Mutating a nanobody against nucleoid-associated protein FC27_GL000577

The target is nucleoid-associated protein FC27_GL000577 from Lactobacillaceae: MSKGPNFGNMGGNMADLMRQAQKMQQQVQEAQNEIKNSEYEGKAAGDLVTVKINGERKVTDLKIAEKLIDPDDPDTLQDMVIMALNDANDKMMEDQKNKLGQYAGGLGGMNGMM

The starting nanobody, numbered sequentially along its chain, is: QVQLQESGGGLVQPGGSLRLSCAASGFSLKYSNMSWVRQAPGEGREWVSYIRVVRNTTYYADSVKGRFTIARDNVKNTLYLLMDSLKSDDTAVYYCARSIMLRRGRGLRFIFLVWGQGTQVTVSS

Computed backbone of the complex, before any changes:
């Protein structure tokens, strides 16, 4: 792809940029697949409630310590489950940032080169 | 490493005010219920205040209602206790704690998971 006079000497550089873009696109796809297959554990009250979600955002496990089970106090259990779920989601979002964040500027930077 | 570090204690005159801070590291306050607990010299620990994450509900011991306010800053990951109208009876070491409030029959009970180091508050003329 030619970009006029400002890019007249970039013919070989453009082919290299296209190969880099294709490699980056593959790396992004591989990172996305890794995230999709990952599992994230959230906790509340130390280990008294634990939750697992996967990268498809499905809850795959929930464990509740017996001492939190009280029919006269459902609010405490509800709080702990909500907090554990949100903790797991935060870990998943941080993993996405860590695995995909390095590529966000690269795609935008490629546009900026033009 | 899960840690809690209190600060902001000191010497204050009766009727004065203080703000205690509790910096949390190794876990997020936005998903943790928290307490302030105090211990006067030669006394057992006395629960002071509790904040629930869900619905942001706050609870206070009768001895401090209307004078103390618990709050948190999720951006700084810091818990606060705003103390107004301080009395000599408020003299104690104040601890923040990661905690769970339970109702068991006729009263409130707490599970305390992590304790801070404590900060001294002295109310004296």
């Amino acid at each position: 792809m030619s970009k006029g006079p400002n890019f007249g000497n970039m013919g070989g550089n453009m082919a290299d940029l296209m190969r880099q873009a294709q490699k980056m696109q593959q790396q992004v796809q591989e990172a996305q697949n890794e995230i999709k297959n990952s599992e994230y554990e959230g906790k509340a009250a130390g280990d008294l409630v634990t939750v697992k979600i996967n990268g498809e955002r499905k809850v795959t496990d929930l464990k509740i310590a017996e001492k939190l089970i009280d029919p006269d106090d459902p609010d405490t259990l509800q709080d702990m489950v909500i907090m554990a779920l949100n903790d797991a989601n935060d870990k998943m979002m941080e993993d996405q940032k860590n695995k995909l964040g390095q590529y966000a500027g690269g795609l935008g930077g490629m546009n900026g080169m033009m | 490493q899960v840690q809690l570090q209190e600060s902001g204690g000191g010497l204050v005159q009766p009727g004065g005010s203080l703000r205690l801070s509790c910096a949390a590291s190794g876990f997020s306050l936005k998903y943790s219920n928290m307490s302030w607990v105090r211990q006067a010299p030669g006394e057992g620990r006395e629960w002071v205040s509790y904040i629930r994450v869900v619905r942001n509900t706050t609870y206070y011991a009768d001895s401090v209602k209307g004078r103390f306010t618990i709050a948190r800053d999720n951006v700084k990951n810091t818990l606060y206790l705003l103390m107004d109208s301080l009395k000599s009876d408020d003299t104690a070491v104040y601890y923040c704690a990661r905690s769970i409030m339970l109702r068991r029959g006729r009263g409130l009970r707490f599970i305390f998971l992590v304790w801070g180091q404590g900060t001294q508050v002295t109310v004296s003329s």

All structures and binding effects described here are computed predictions, not measurements.

What does Tyr31Arg do in CDR1, where the tyrosine lies against target Met83, Asn86, Asp87 and Asp90 and hydrogen-bonds to Asp90? The candidate is inferior by the score, so the start remains the running best. No reliable pose emerges, but a positive charge alone seems insufficient for this acidic stretch of helix.

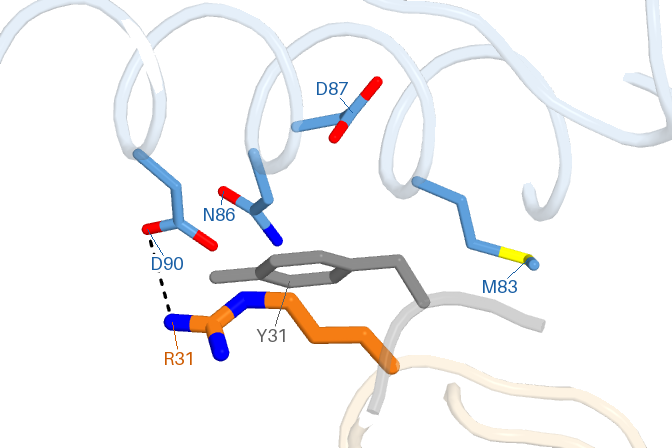
Tyr31Arg is shown with the old side chain gray, the new one orange, and target Met83, Asn86, Asp87 and Asp90 blue. Only one of the repeated predictions is pictured each time, with dashes for its possible hydrogen bonds; some don't hold up in repeat predictions, and the text doesn't count them.

How does Val54Lys fare, replacing a CDR2 valine that rests on target Asp79 and Ile82? It scores about level and is not kept. The binder shifts, and Lys54 hydrogen-bonds to target Gln78. New bonds to target Asp75 and Asp79 may offset contacts lost by binder Lys30 and Tyr31.

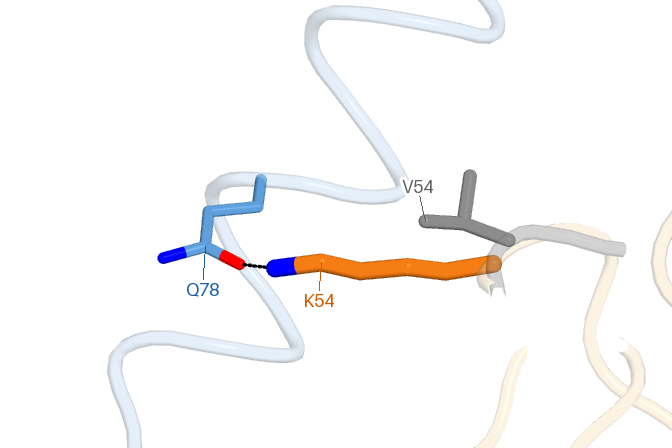
Val54Lys appears beside target Gln78, with the old binder laid onto the new pose.

In CDR3, Arg98 grazes target Ala45 and Gly46, while Arg103 holds target Asp73 by a salt bridge and a backbone hydrogen bond. What follows from Arg98Lys/Arg103Leu? By the score the pair is inferior, and it cannot be placed with confidence. Losing the salt bridge may matter, but neither mutation is tested alone.

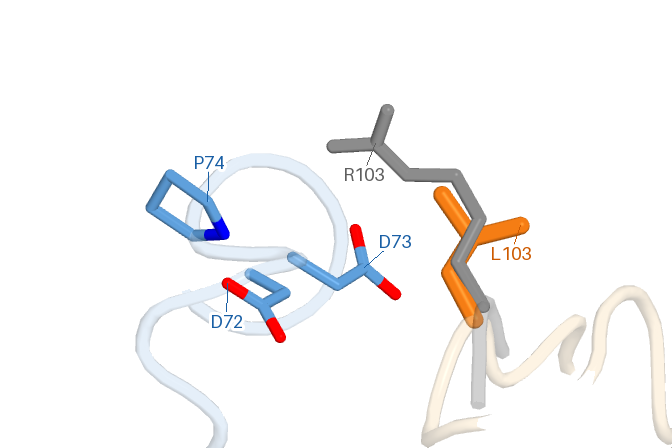
Arg103Leu is drawn with target Asp72, Asp73 and Pro74.

What if Arg103Lys alone alters that link to target Asp73? The result is essentially a tie, and the start stands. Lys103 keeps the backbone bond and leans on the aspartate without a salt bridge, suggesting that the bridge is dispensable here.

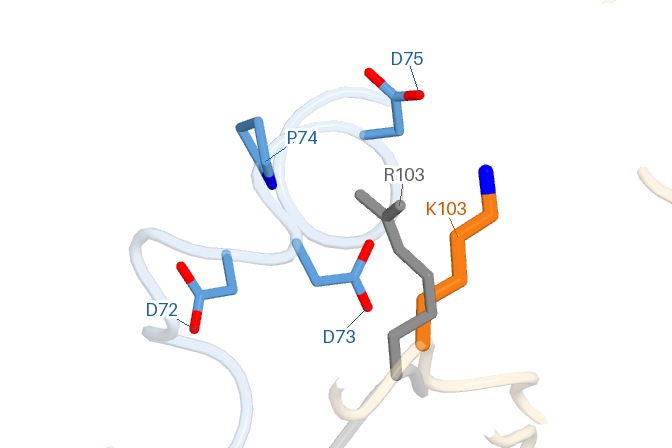
Arg103Lys is seen near target Asp72, Asp73, Pro74 and Asp75.

Binder Ser32 brushes target Met83, and binder Leu113 sits against target Ala45. How does Ser32Asn/Leu113Asp compare? Superior by the score, it becomes the running best. Asn32 hydrogen-bonds to the backbone of target Ala45, while Asp113 only skims that loop. The new bond may anchor CDR1, though the credit belongs to the pair.

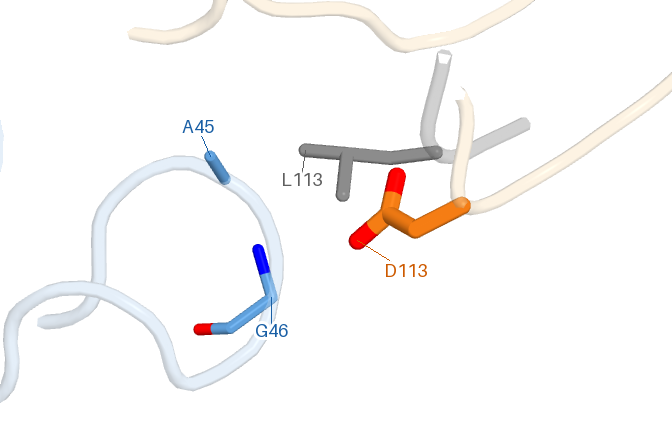
Leu113Asp is shown beside target Ala45 and Gly46.

With binder Val54 now touching target Asp79, Ile82 and Met83, what does Val54Gly do? It is inferior by the score and yields no dependable pose. Glycine probably leaves this helical patch uncovered, with no side chain to make a compensating bond as lysine does.

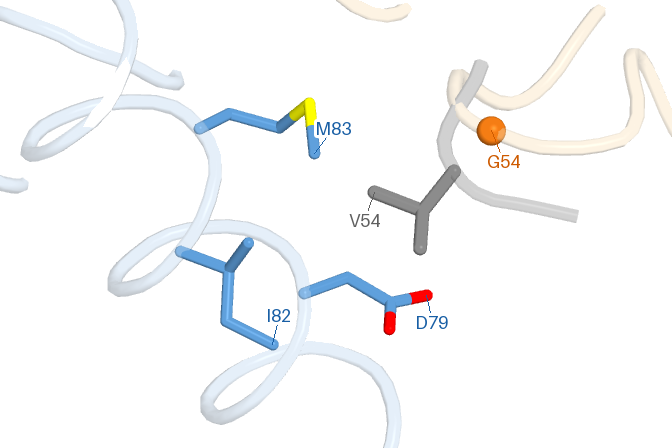
Val54Gly appears with target Asp79, Ile82 and Met83.

Binder Arg104 bonds to the backbone of target Lys67 and pairs with target Asp70. Where does Arg104Pro land? The score rates it superior, and it is carried forward. Proline scarcely meets target Asp73 and Thr76, but binder Arg103 gains salt bridges to target Asp70 and Asp72, and binder Arg106 bonds to the latter's backbone. The rigid proline plausibly turns its neighbors toward this acidic loop.

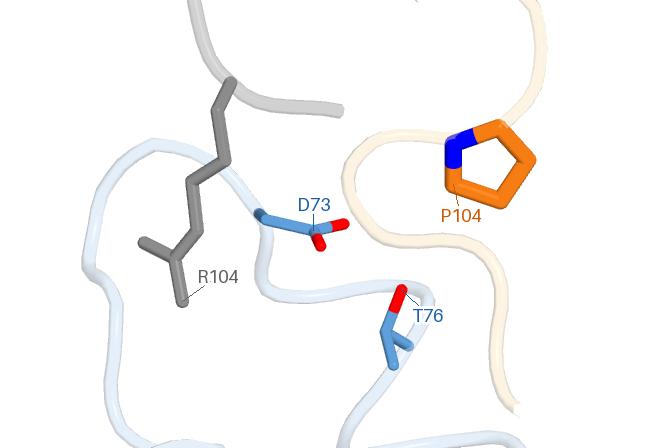
Arg104Pro is drawn near target Asp73 and Thr76, with the old binder laid onto the new pose.

What comes of Ile111Gln, at a CDR3 residue nestled against target Leu48 and Lys67? This candidate is far inferior by the score. Gln111 hydrogen-bonds to the lysine, but the packing disappears, as does the salt bridge from binder Arg55 to target Asp79. The leucine and the lysine's carbon chain likely prefer a nonpolar partner.

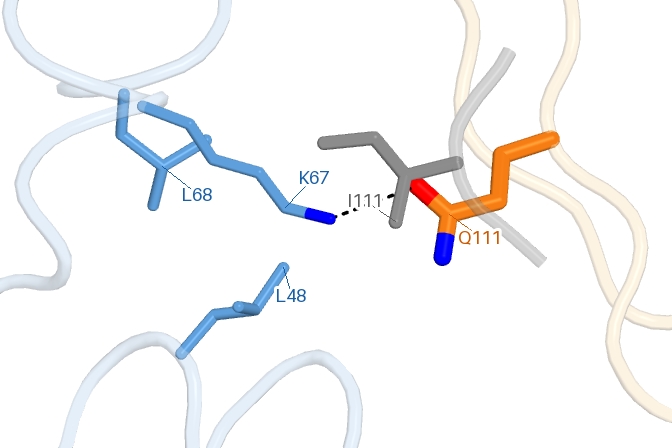
Ile111Gln is seen among target Leu48, Lys67 and Leu68.

Binder Asn33 rests on target Met83, so how does Asn33Asp fare? The score is little changed, and asparagine stays. Asp33 only brushes target Met80 and Met83, but binder Arg52 settles against target Asp79 and Met80, perhaps compensating.

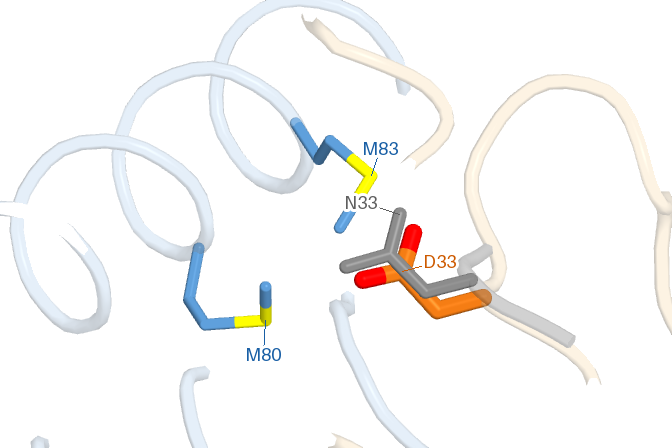
Asn33Asp is shown with target Met80 and Met83.

Binder Arg52 forms a salt bridge with target Asp79, while binder Met101 grazes target Thr76. What does Arg52Tyr/Met101Asn bring? An inferior score rules it out. Tyr52 hydrogen-bonds to the aspartate and lies against it and target Met80, while Asn101 remains marginal. Binder Asn32, Asn33 and Val54 lose contacts, so both lost charge and poorer seating may contribute.

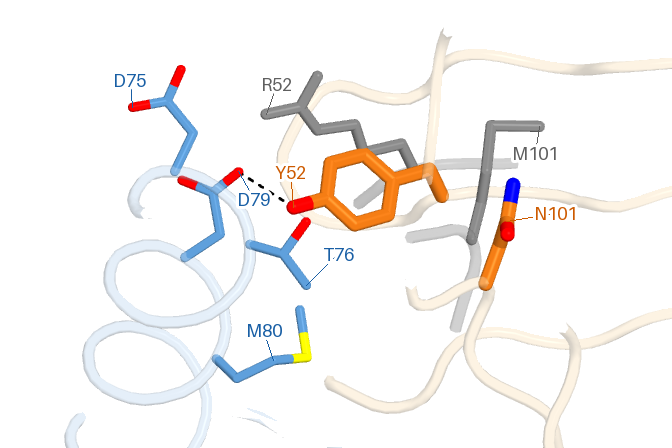
Arg52Tyr/Met101Asn appears with target Asp75, Thr76, Asp79 and Met80.

Binder Tyr31 and Val54 cover the target helix from Asp79 to Asp90, and binder Arg103 engages target Asp70, Asp72 and Asp73. How does Tyr31Asn/Val54Ile/Arg103Gly compare? It is inferior to the running best by the score. Asn31 still bonds to target Asp90 and Ile54 keeps valine's contacts, but Gly103 retains only the backbone bond. The missing salt bridges are a plausible cause.

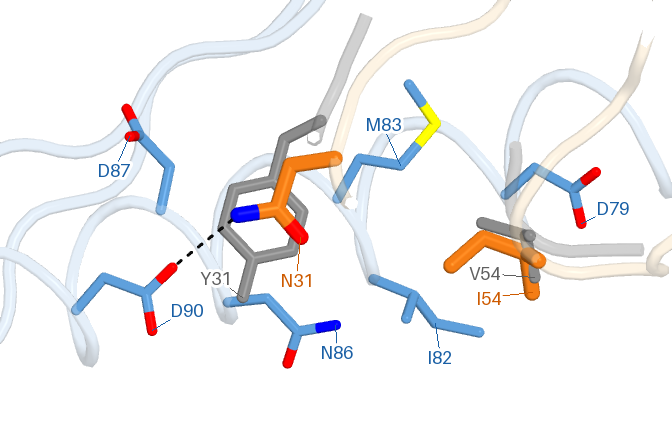
Tyr31Asn/Val54Ile is drawn against target Asp79, Ile82, Met83, Asn86, Asp87 and Asp90.

What about Tyr31Asn/Val54Ile/Ile100Val, which keeps binder Arg103 and shortens a residue touching target Ala45 and Met80? This combination is superior by the score and becomes the running best. Asn31 meets target Asn86 and Asp87 and bonds to Asp90, Ile54 covers valine's patch, and Val100 keeps target Met80. The contrast casts suspicion on Arg103Gly in the previous candidate, but the contacts do not explain the gain.

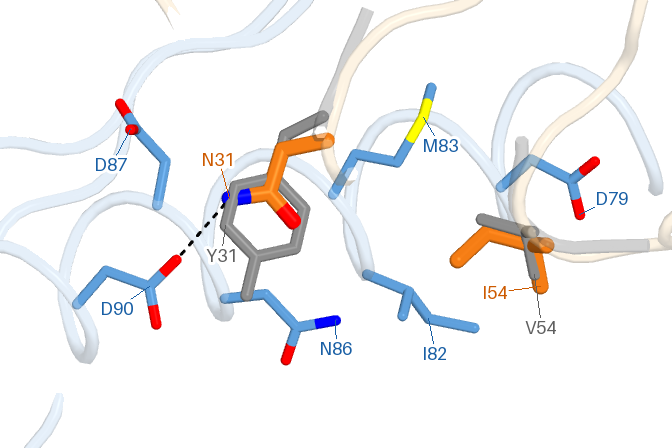
Tyr31Asn/Val54Ile is shown along target Asp79, Ile82, Met83, Asn86, Asp87 and Asp90.

Binder Val53 hardly reaches target Met83, whereas binder Ile54 lies across target Asp79, Ile82 and Met83. What happens with Val53Ile/Ile54Asn? The score marks it as greatly inferior. Ile53 takes up the hydrophobic pair, but Asn54 merely skims the aspartate, and binder Lys30 and Asn32 lose their bonds. Packing from position 53 apparently cannot replace packing from 54.

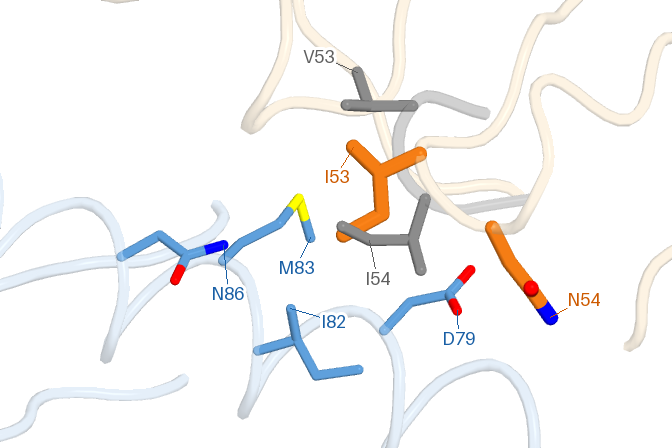
Val53Ile/Ile54Asn is seen with target Asp79, Ile82, Met83 and Asn86.

How does Arg98Ser/Arg106His fare, when the first arginine now presses on target Ala45 and the second bonds to the backbone of target Asp72? It proves far inferior by the score. Neither replacement keeps a steady contact, and binder Arg103 loses its bridge to target Asp72. Reach and positive charge probably matter, though the two mutations cannot be separated.

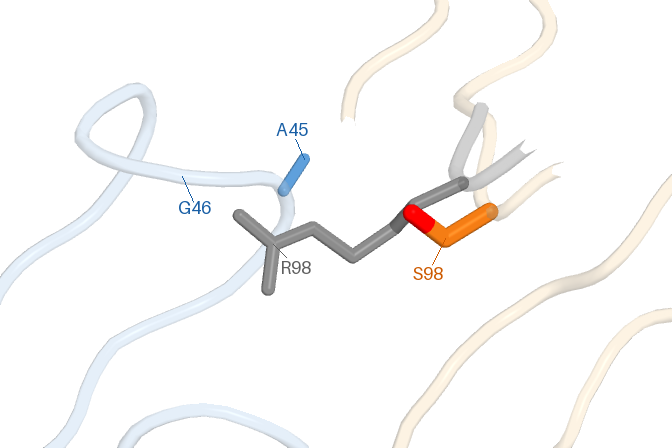
Arg98Ser appears beside target Ala45 and Gly46.

Next to binder Ile54 and its hydrophobic patch, binder Arg55 forms salt bridges with target Asp75 and Asp79. What does Ile54Thr/Arg55Ser do? By the score it is inferior by a wide margin. The pose shifts, Thr54 bonds to target Asp79 and touches Ile82, and Ser55 has no lasting contact. Small hydroxyl side chains seem a poor exchange for nonpolar bulk and charge.

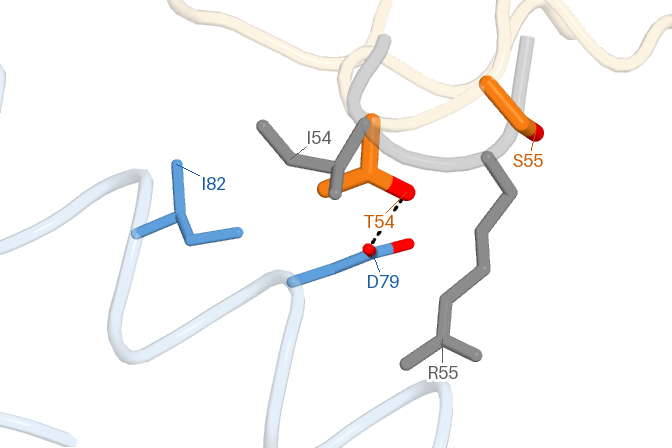
Ile54Thr/Arg55Ser is drawn with target Asp79 and Ile82, with the old binder laid onto the new pose.

What results from Arg55Lys/Arg106Tyr, replacing the arginines that hold target Asp75 and Asp79 and the backbone of Asp72? The pair is far inferior by the score. Neither new residue engages the target steadily. Since lysine keeps the charge, position 55 may need arginine's broad hydrogen-bonding group, although the mutation at 106 could also explain the decline.

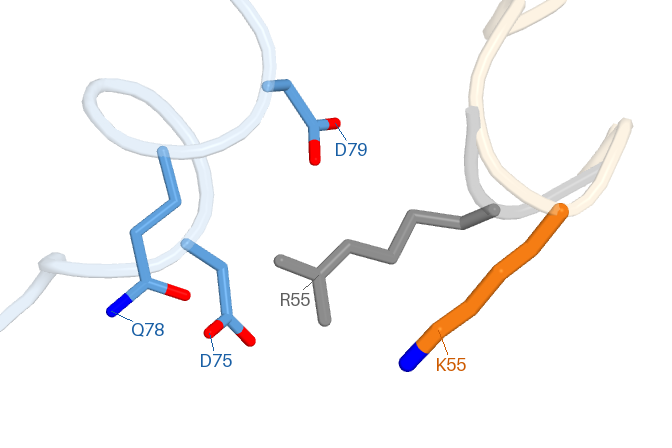
Arg55Lys is shown near target Asp75, Gln78 and Asp79.

The overall best carries Tyr31Asn/Ser32Asn/Val54Ile/Ile100Val/Arg104Pro/Leu113Asp and is far superior to the start by the score, with a moderately confident predicted interface. Its sequence is: QVQLQESGGGLVQPGGSLRLSCAASGFSLKNNNMSWVRQAPGEGREWVSYIRVIRNTTYYADSVKGRFTIARDNVKNTLYLLMDSLKSDDTAVYYCARSVMLRPGRGLRFIFDVWGQGTQVTVSS

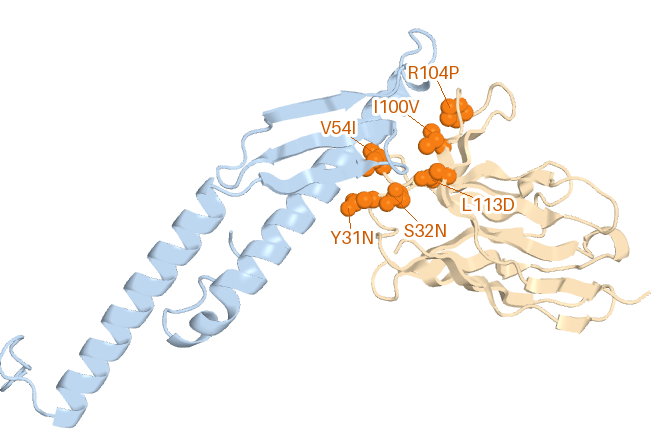
The final complex has the target in pale blue, the binder in pale orange, and side chains that differ from the start as orange spheres.

The predictions favor a binder that meets this target's aspartates with well-placed positive side chains: Arg52 and Arg55 at the helix bearing Asp75 and Asp79, Arg103 and Arg106 at the loop from Asp70 to Asp73, and Lys30 at Asp90. Proline at binder position 104 appears to help by arranging its neighbors.

They also favor branched nonpolar residues, with Ile54 on target Ile82 and Met83, Val100 on target Met80, and Ile111 on target Leu48 and Lys67. Binder Asn31 bonds to target Asp90, while binder Asn32, Arg98 and Asp113 hold the target loop at Ala45 and Gly46.

The predictions disfavor arginine at binder position 31, glycine at 54 and glutamine at 111, along with combinations that put a small polar residue at 54, remove the charge at 103, or replace the arginines at 52, 55, 98 or 106.